# Side-chain replacements in a minibinder against a DUF2695 protein

The target is a DUF2695 domain-containing protein from Gammaproteobacteria.

Target sequence: MASKEEKRRRAALVQAIVAEDTKKAIEEMPISLVHLGQLFDHLDEQVENGCDHTPRITTAFLTSNNLSHDSILPWLQEQGGFCDCEILANVEEIWESEISKNT

Starting binder sequence: DDEDIKEFIDIIKLLFKKFKKEFKKIFKNFLKSLKKSGGKNAKKALKKFLKLLAKLIKKIFRLAMIVFARLKAENQ

Backbone model:
């Protein structure tokens, strides 16, 4: 039977490993957290008029900020962002807490 | 079933608890997608949901293996 201390150590290690994995994921991101937050703010404004089920607004944002389409769009798709509304719905939720920590 | 298997399952439970909010959001967004389409794109919405769910489950197992290995190394 695991002791109280063993359970606490296990939980602490889980938290540390999760935090390390998140840090690595941020380091491997093809877009900065700053630009990602700006993208979400832009989408909040623009998607109110409806989504055409493409990443049209996102693509325009990337162009305006001289950011790579070839690396960033597939990365968004892997996290459930296949269109502008899905990027806002699925991708923002994953990263919102990390974005707010850096503001 | 030995103690290693029980320990690994406990780690999985802790990780699932950590990612429970993400799972709920993936499912919530799936239901939202179904309502918006009126069922028209239900197959496409389901495929996207299953892909995201599979990715989260794979992440949980990957992290569980790392935690388990590190606990065993610390216990020598």
């Amino acid at each position: 039977m695991a002791s109280k201390e063993e359970k606490r150590r296990r939980a602490a290690l889980v938290q540390a490993i999760v935090a390390e994995d998140t840090k690595k994921a941020i380091e491997e991101m093809p877009i900065s957290l700053v630009h990602l937050g700006q993208l979400f703010d832009h989408l909040d404004e623009q998607v109110e008029n409806g989504c055409d089920h493409t990443p049209r607004i996102t693509t325009a944002f990337l162009t305006s900020n001289n950011l790579s389409h070839d690396s960033i769009l597939p990365w968004l798709q892997e996290q459930g962002g296949f269109c502008d509304c899905e990027i806002l719905a699925n991708v923002e939720e994953i990263w919102e807490s990390e974005i707010s920590k850096n503001t | 079933d030995d103690e290693d298997i029980k320990e690994f399952i406990d780690i999985i439970k802790l990780l699932f608890k950590k990612f429970k909010k993400e799972f709920k959001k993936i499912f919530k967004n799936f239901l939202k997608s179904l309502k918006k389409s009126g069922g028209k794109n239900a197959k496409k919405a389901l495929k996207k949901f299953l892909k995201l769910l599979a990715k989260l489950i794979k992440k949980i197992f990957r992290l569980a293996m790392i935690v388990f290995a590190r606990l065993k190394a610390e216990n020598q």

All structures and binding effects described here are computed predictions, and none has been tested by experiment.

1. The starting binder serves as the first reference. This variant changes Asn29 to Gln in its first helix and Lys48 to Thr in its second. Asn29 hydrogen-bonds to target Ala89 and Asn90, while Lys48 lies against target Phe82 and pairs with Glu86. Predicted binding is essentially unchanged. Both hydrogen bonds and the charge pair disappear, but a new salt bridge from binder Lys59 to target Asp21 may compensate.

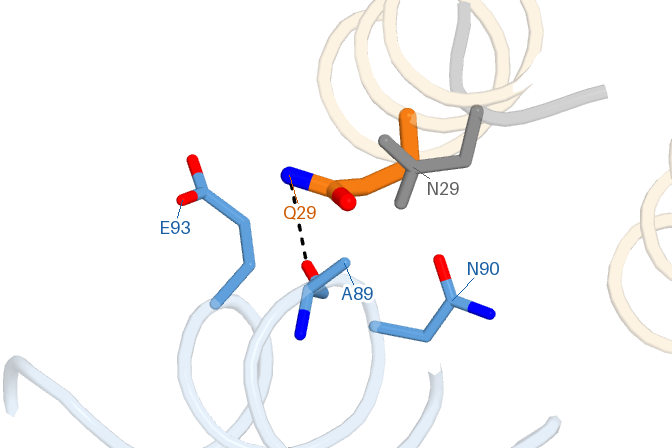
Asn29 to Gln, with the old side chain gray, the new one orange, and target Ala89, Asn90 and Glu93 blue. These views use one predicted model apiece and draw its polar contacts as dashes; some don't hold up in repeat predictions, and the text doesn't count them.

2. Glu7 to Ala, early in the first helix, accompanies Lys48 to Arg. The old residues form salt bridges with target Arg10 and Glu86, respectively. Predicted affinity holds level, and the reference stays. Arg48 preserves its bridge, whereas Ala7 hardly reaches the target, suggesting that the Glu7 bridge is dispensable.

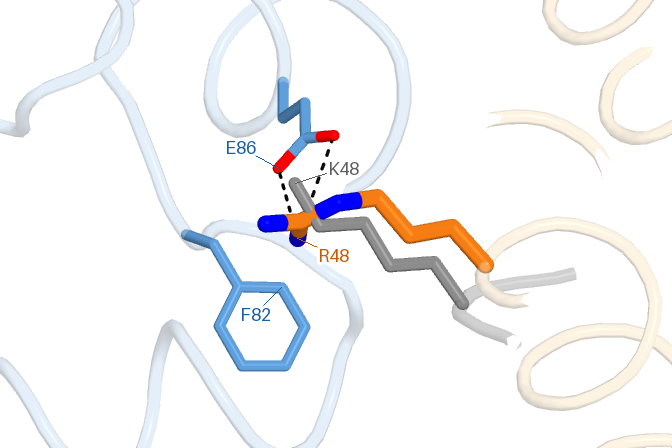
Lys48 to Arg beside target Phe82 and Glu86.

3. Leu14 to Ile in the first helix joins Lys59 to Val and Arg70 to Asn in the second. Leu14 touches target Arg10, Ala11 and Val14; Lys59 grazes target Asp21; Arg70 covers target Leu13 and Ile17 and pairs with Glu20. Predicted binding is weaker. These positions lose their contacts with target Ala11, Ile17, Glu20 and Asp21, so thinner coverage of that helix is a plausible cause.

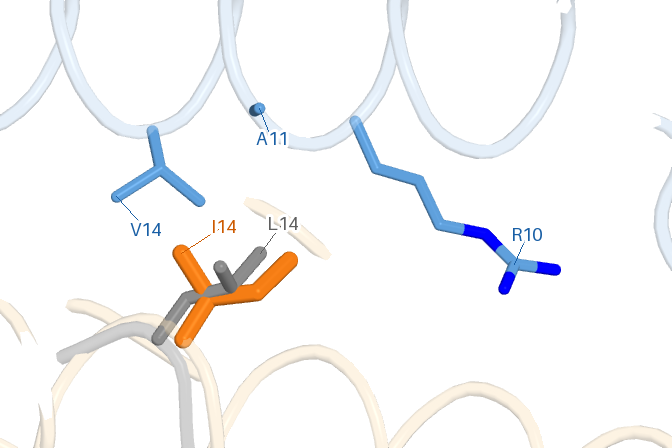
Leu14 to Ile with target Arg10, Ala11 and Val14.

4. Two first-helix replacements, Leu15 to Ile and Lys21 to Arg, alter a residue resting on target Val14 and one with no steady partner. There is no appreciable change in predicted affinity. Ile15 keeps the nonpolar contact, and Arg21 gains a salt bridge to target Glu93. Surface charge pairs compete with water, which may explain why this one adds so little.

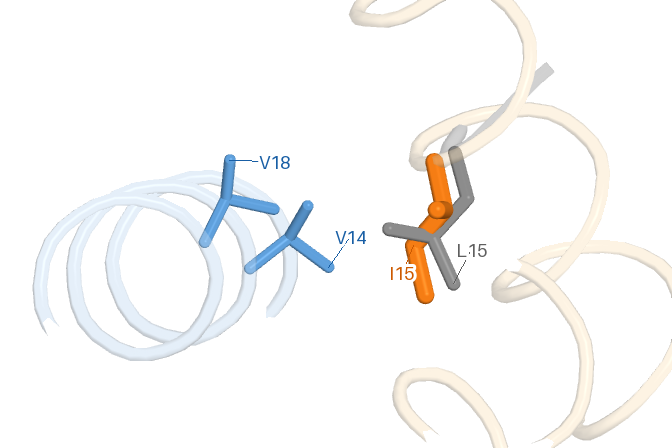
Leu15 to Ile near target Val14 and Val18.

5. This variant combines Ile11 to Met in the first helix with Leu71 to Phe and Glu74 to Asp late in the second. Ile11 contacts target Arg10, Leu71 meets target Leu13, and Glu74 skims target Arg9. Predicted affinity is far lower. Met11 spreads across target Arg10, Leu13 and Val14, but Phe71 finds no stable contact and binder Val67 loses target Leu13. The larger side chains may disturb a close fit.

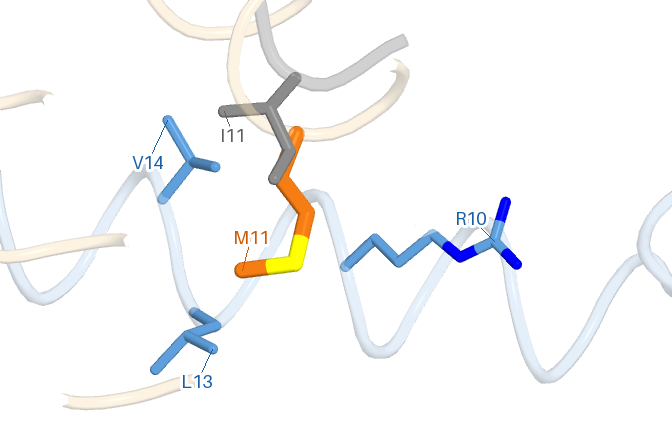
Ile11 to Met among target Arg10, Leu13 and Val14.

6. Lys25 to Arg in the first helix comes with Leu63 to Tyr and Leu71 to Tyr in the second. Lys25 pairs with target Glu93, and the leucines touch target Asp21 and Leu13, respectively. The result is weaker predicted binding. Arg25 keeps its salt bridge and the tyrosines hydrogen-bond to target Asp21 and Arg10, while binder Glu7 loses its partner. The rings may cost more in fit than their hydrogen bonds return.

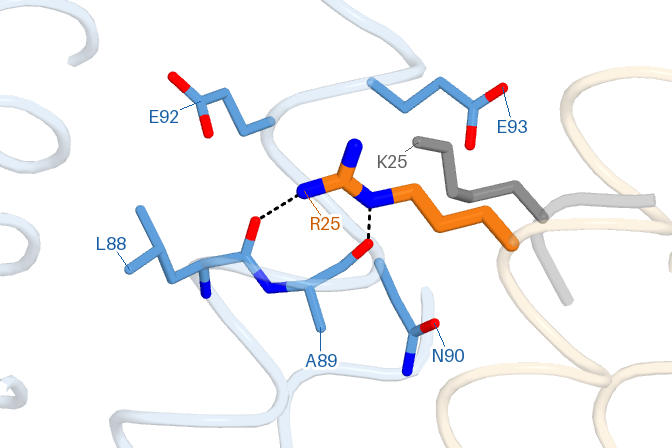
Lys25 to Arg alongside target residues including Ala89 and Glu93.

7. Ile11 to Phe is paired with Glu74 to Asp, changing the residues that lean on target Arg10 and brush target Arg9. Predicted affinity is lower. Phe11 adds contact with target Val14, and Asp74 has no steady partner. Extra bulk at position 11 may be unfavorable, but Asp74 is also present in variant 5, so their effects cannot be separated.

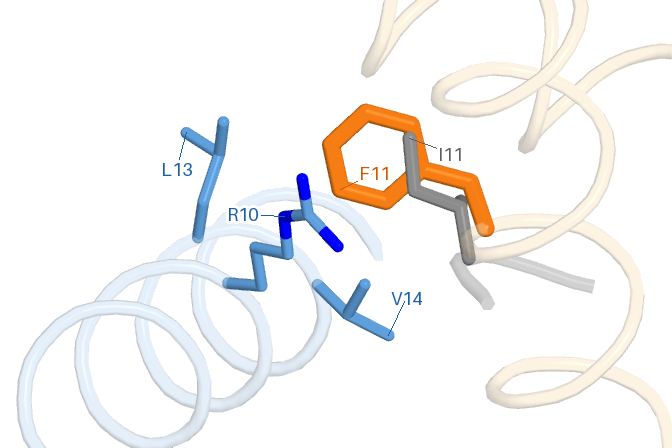
Ile11 to Phe with target Arg10, Leu13 and Val14.

8. Leu15 to Ile returns with two second-helix replacements, Leu52 to Gln and Arg62 to Phe. Leu15 meets target Val14, Leu52 sits against target Gln79 and Gly80, and Arg62 pairs with target Asp21. Binding is predicted to be weaker. Gln52 makes only glancing contacts, and Phe62 loses the salt bridge. Since Ile15 keeps its contact and is tolerated in variant 4, the other two are likelier causes.

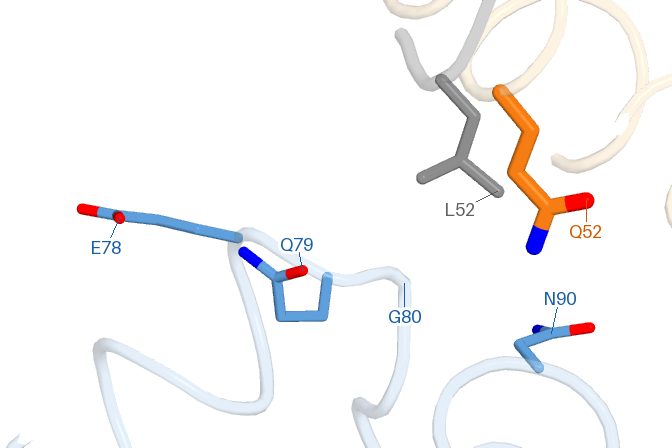
Leu52 to Gln near target Glu78, Gln79, Gly80 and Asn90.

9. Phe19 to Tyr and Lys25 to Ile both lie in the first helix, where Phe19 touches target Val18 and Lys25 bridges to target Glu93. Predicted binding is stronger, and this variant becomes the reference. Tyr19 retains target Val18 and reaches Lys101, while Ile25 trades the salt bridge for packing against target Glu93 and Ile94. Binder Lys18 and Lys21 also gain contacts with target Lys101 and Ser97, respectively. Broader engagement of this end of the target probably helps, though neither replacement can be credited alone.

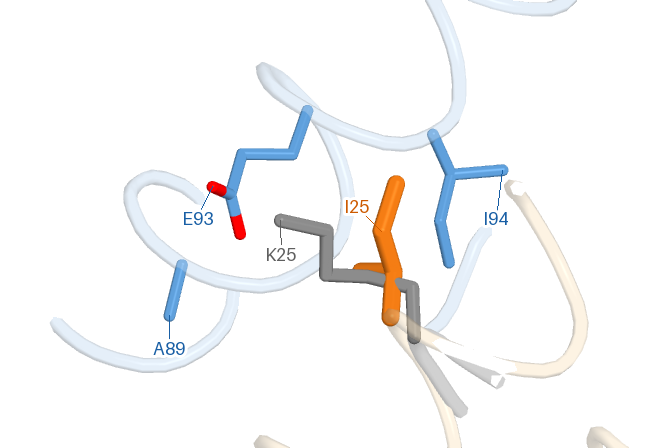
Lys25 to Ile beside target Ala89, Glu93 and Ile94.

10. With Tyr19 and Ile25 carried forward, the replacements are Leu14 to Gln and Leu71 to Ala. Leu14 contacts target Arg10, Ala11 and Val14, and Leu71 contacts target Leu13. Predicted affinity is about the same. Gln14 still meets target Ala11 and Val14, while Ala71 gives up most of its contact. The packing supplied by Leu71 therefore seems to matter little.

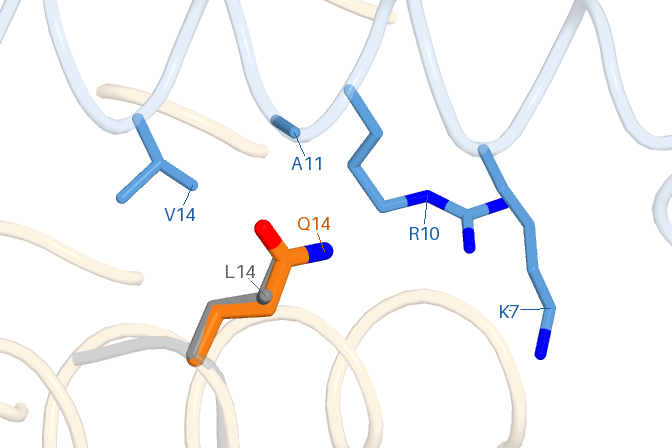
Leu14 to Gln with target Lys7, Arg10, Ala11 and Val14.

11. This variant changes Lys21 to Asn, Leu52 to Ile and Arg70 to Leu. Lys21 touches target Ser97, Leu52 touches target Gly80, and Arg70 spans target Leu13, Ile17 and Glu20. Predicted binding is comparable to the reference. Asn21 mostly withdraws, Ile52 keeps its contact, and Leu70 loses the salt bridge but retains both nonpolar partners. Alongside Asn70 in variant 3, this suggests that packing matters more than charge at position 70.

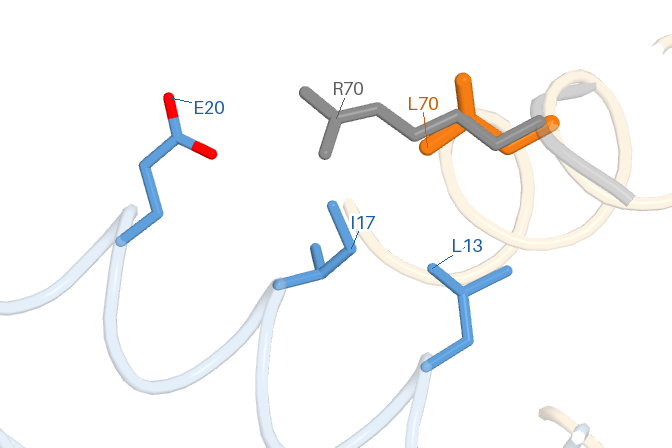
Arg70 to Leu beside target Leu13, Ile17 and Glu20.

12. Lys28 to Arg in the first helix joins Lys59 to Trp and Asn75 to Tyr in the second. In the reference, the lysines pair with target Glu93 and Glu98, respectively, and Asn75 hydrogen-bonds to target Arg9. Predicted binding is much weaker. Arg28 keeps its bridge, but Trp59 merely rests against target Asp21, Tyr75 loses the hydrogen bond, and binder Glu22 loses contacts with target Ser97 and Glu98. Variant 10 tolerates losing the Asn75 bond, so removing positive charge from this acidic region is a likelier explanation.

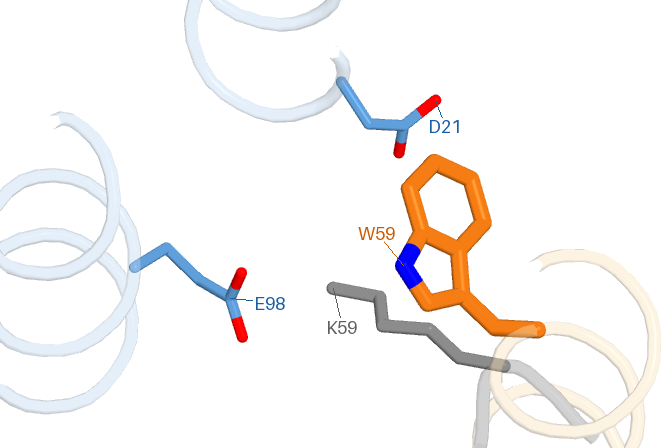
Lys59 to Trp with target Asp21 and Glu98.

13. Ile26 to Leu alters a first-helix residue that just reaches target Ile94, and Glu74 to Ala alters one that now pairs with target Arg9. Predicted affinity hardly moves. Leu26 makes fuller contact with its partner, while Ala74 cannot form the salt bridge. The effects may cancel, or both may be small.

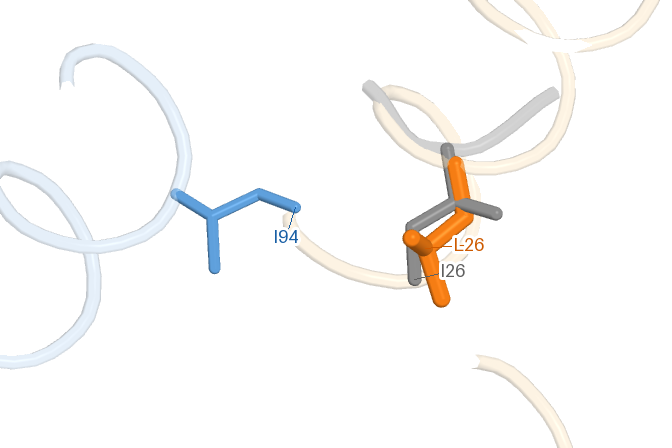
Ile26 to Leu next to target Ile94.

14. Glu3 to Phe and Asn75 to Gln, near the binder's ends, accompany Glu22 to Tyr in the first helix. Glu3 and Asn75 hydrogen-bond to target Met1 and Arg9, respectively. Glu22 hydrogen-bonds to target Ser97 and the Glu98 backbone, and pairs with Lys101. The variant has lower predicted affinity. Phe3 and Gln75 lack steady contacts, and Tyr22 touches only target Ile94. Other variants tolerate losing either terminal bond, which points to the loss of Glu22's polar network.

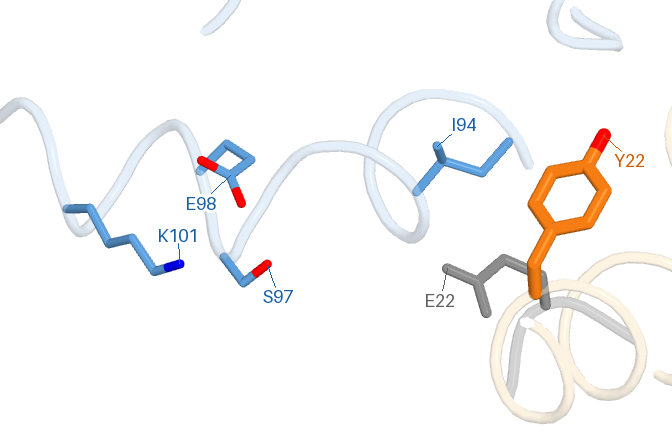
Glu22 to Tyr among target Ile94, Ser97, Glu98 and Lys101.

15. Ile26 to Val and Leu71 to Val shorten side chains that graze target Ile94 and rest on target Leu13, respectively. Predicted binding remains similar. Both valines make only marginal contact, and binder Asn75 loses its hydrogen bond. As in variant 10, position 71 appears to accept a smaller residue.

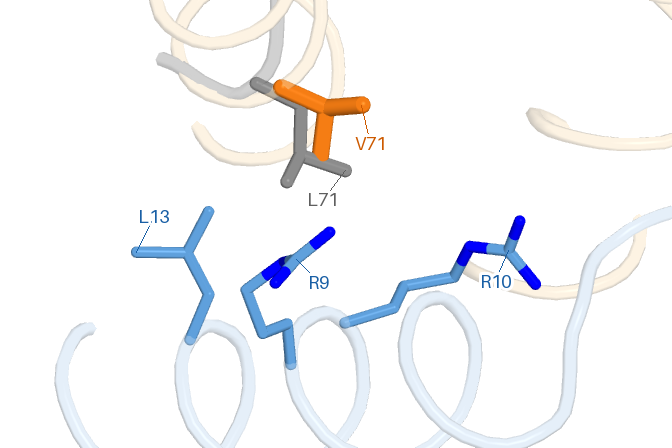
Leu71 to Val near target Arg9, Arg10 and Leu13.

16. The replacements are Glu7 to Arg, Asp10 to Ser and Arg62 to Ile. Both first-helix acids pair with target Arg10, and Arg62 pairs with target Asp21. Predicted affinity comes out lower. The binder shifts its position, with Arg7 bridging to target Glu6 but lying near the like charge of target Arg10. Ser10 offers that arginine a hydrogen bond without a countercharge, and Ile62 has no steady contact. Poorer charge matching at either site could be responsible.

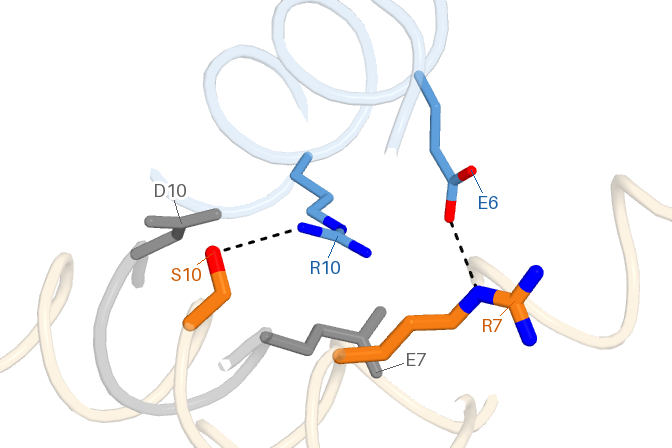
Glu7 to Arg and Asp10 to Ser with target Glu6 and Arg10.

17. Tyr19 to Glu and Leu63 to Lys place a charge on each helix. Tyr19 lies against target Val18 and Lys101, and Leu63 against target Asp21. Predicted binding is weaker than for the reference. Glu19 pairs with target Lys101 but approaches Glu98, while Lys63 pairs with target Asp21 but approaches Lys101. Each new attraction thus brings a repulsion, which probably suits this patch of mixed charge poorly.

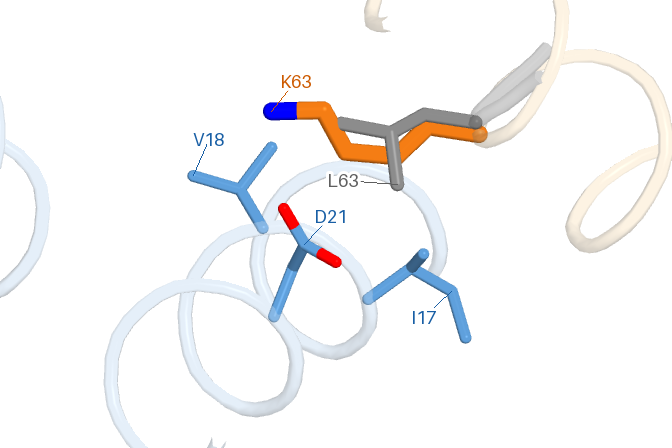
Leu63 to Lys beside target Ile17, Val18 and Asp21.

18. Glu7 to Ala and Ser33 to Phe in the first helix join Val67 to Thr in the second. Glu7 pairs with target Arg10, Ser33 has no regular partner, and Val67 nestles among target Leu13, Val14 and Ile17. Predicted affinity is higher, making this the new reference. Phe33 gains contact with target Glu86, Thr67 keeps the partners of the similarly shaped valine, and Ala7 gives up its bridge. The added aromatic packing may explain the gain, but no variant isolates it.

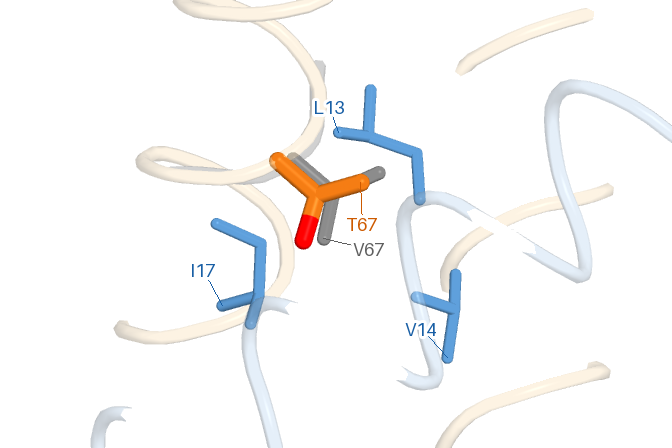
Val67 to Thr among target Leu13, Val14 and Ile17.

Variant 18 is the best design overall, with a confidently modeled interface and far stronger predicted binding than the starting binder. It carries Glu7 to Ala, Phe19 to Tyr, Lys25 to Ile, Ser33 to Phe and Val67 to Thr.

Final binder sequence: DDEDIKAFIDIIKLLFKKYKKEFKIIFKNFLKFLKKSGGKNAKKALKKFLKLLAKLIKKIFRLAMITFARLKAENQ

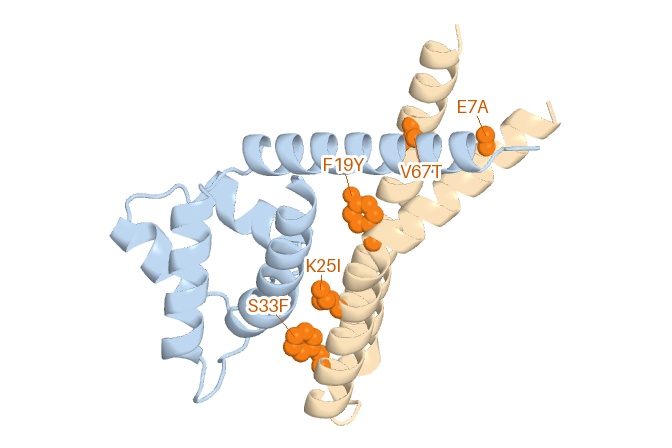
The final complex, with the target pale blue, the binder pale orange, and side chains that differ from the start as orange spheres.

The predictions favor a binder that covers the target's nonpolar stripe of Leu13, Val14, Ile17 and Val18 with moderately sized side chains, here Ile11, Leu14, Leu15, Leu63, Ile66 and Thr67. Binder position 70 seems to need enough length to reach target Ile17, with or without a charge. Toward the target's other end, the favored combination is Tyr19, aliphatic Ile25 and aromatic Phe33, contacting target Lys101, Ile94 and Glu86, respectively.

The polar contacts that appear worth keeping are binder Glu22 with target Ser97 and Lys101, binder Lys59 and Arg62 with the acidic patch of target Asp21 and Glu98, and binder Asp10 with target Arg10. The predictions disfavor variants that remove these charges, enlarge binder position 11, put rings at 63 or 71, or add charges at 19 and 63. Because every variant combines replacements, each preference for a single position remains an inference.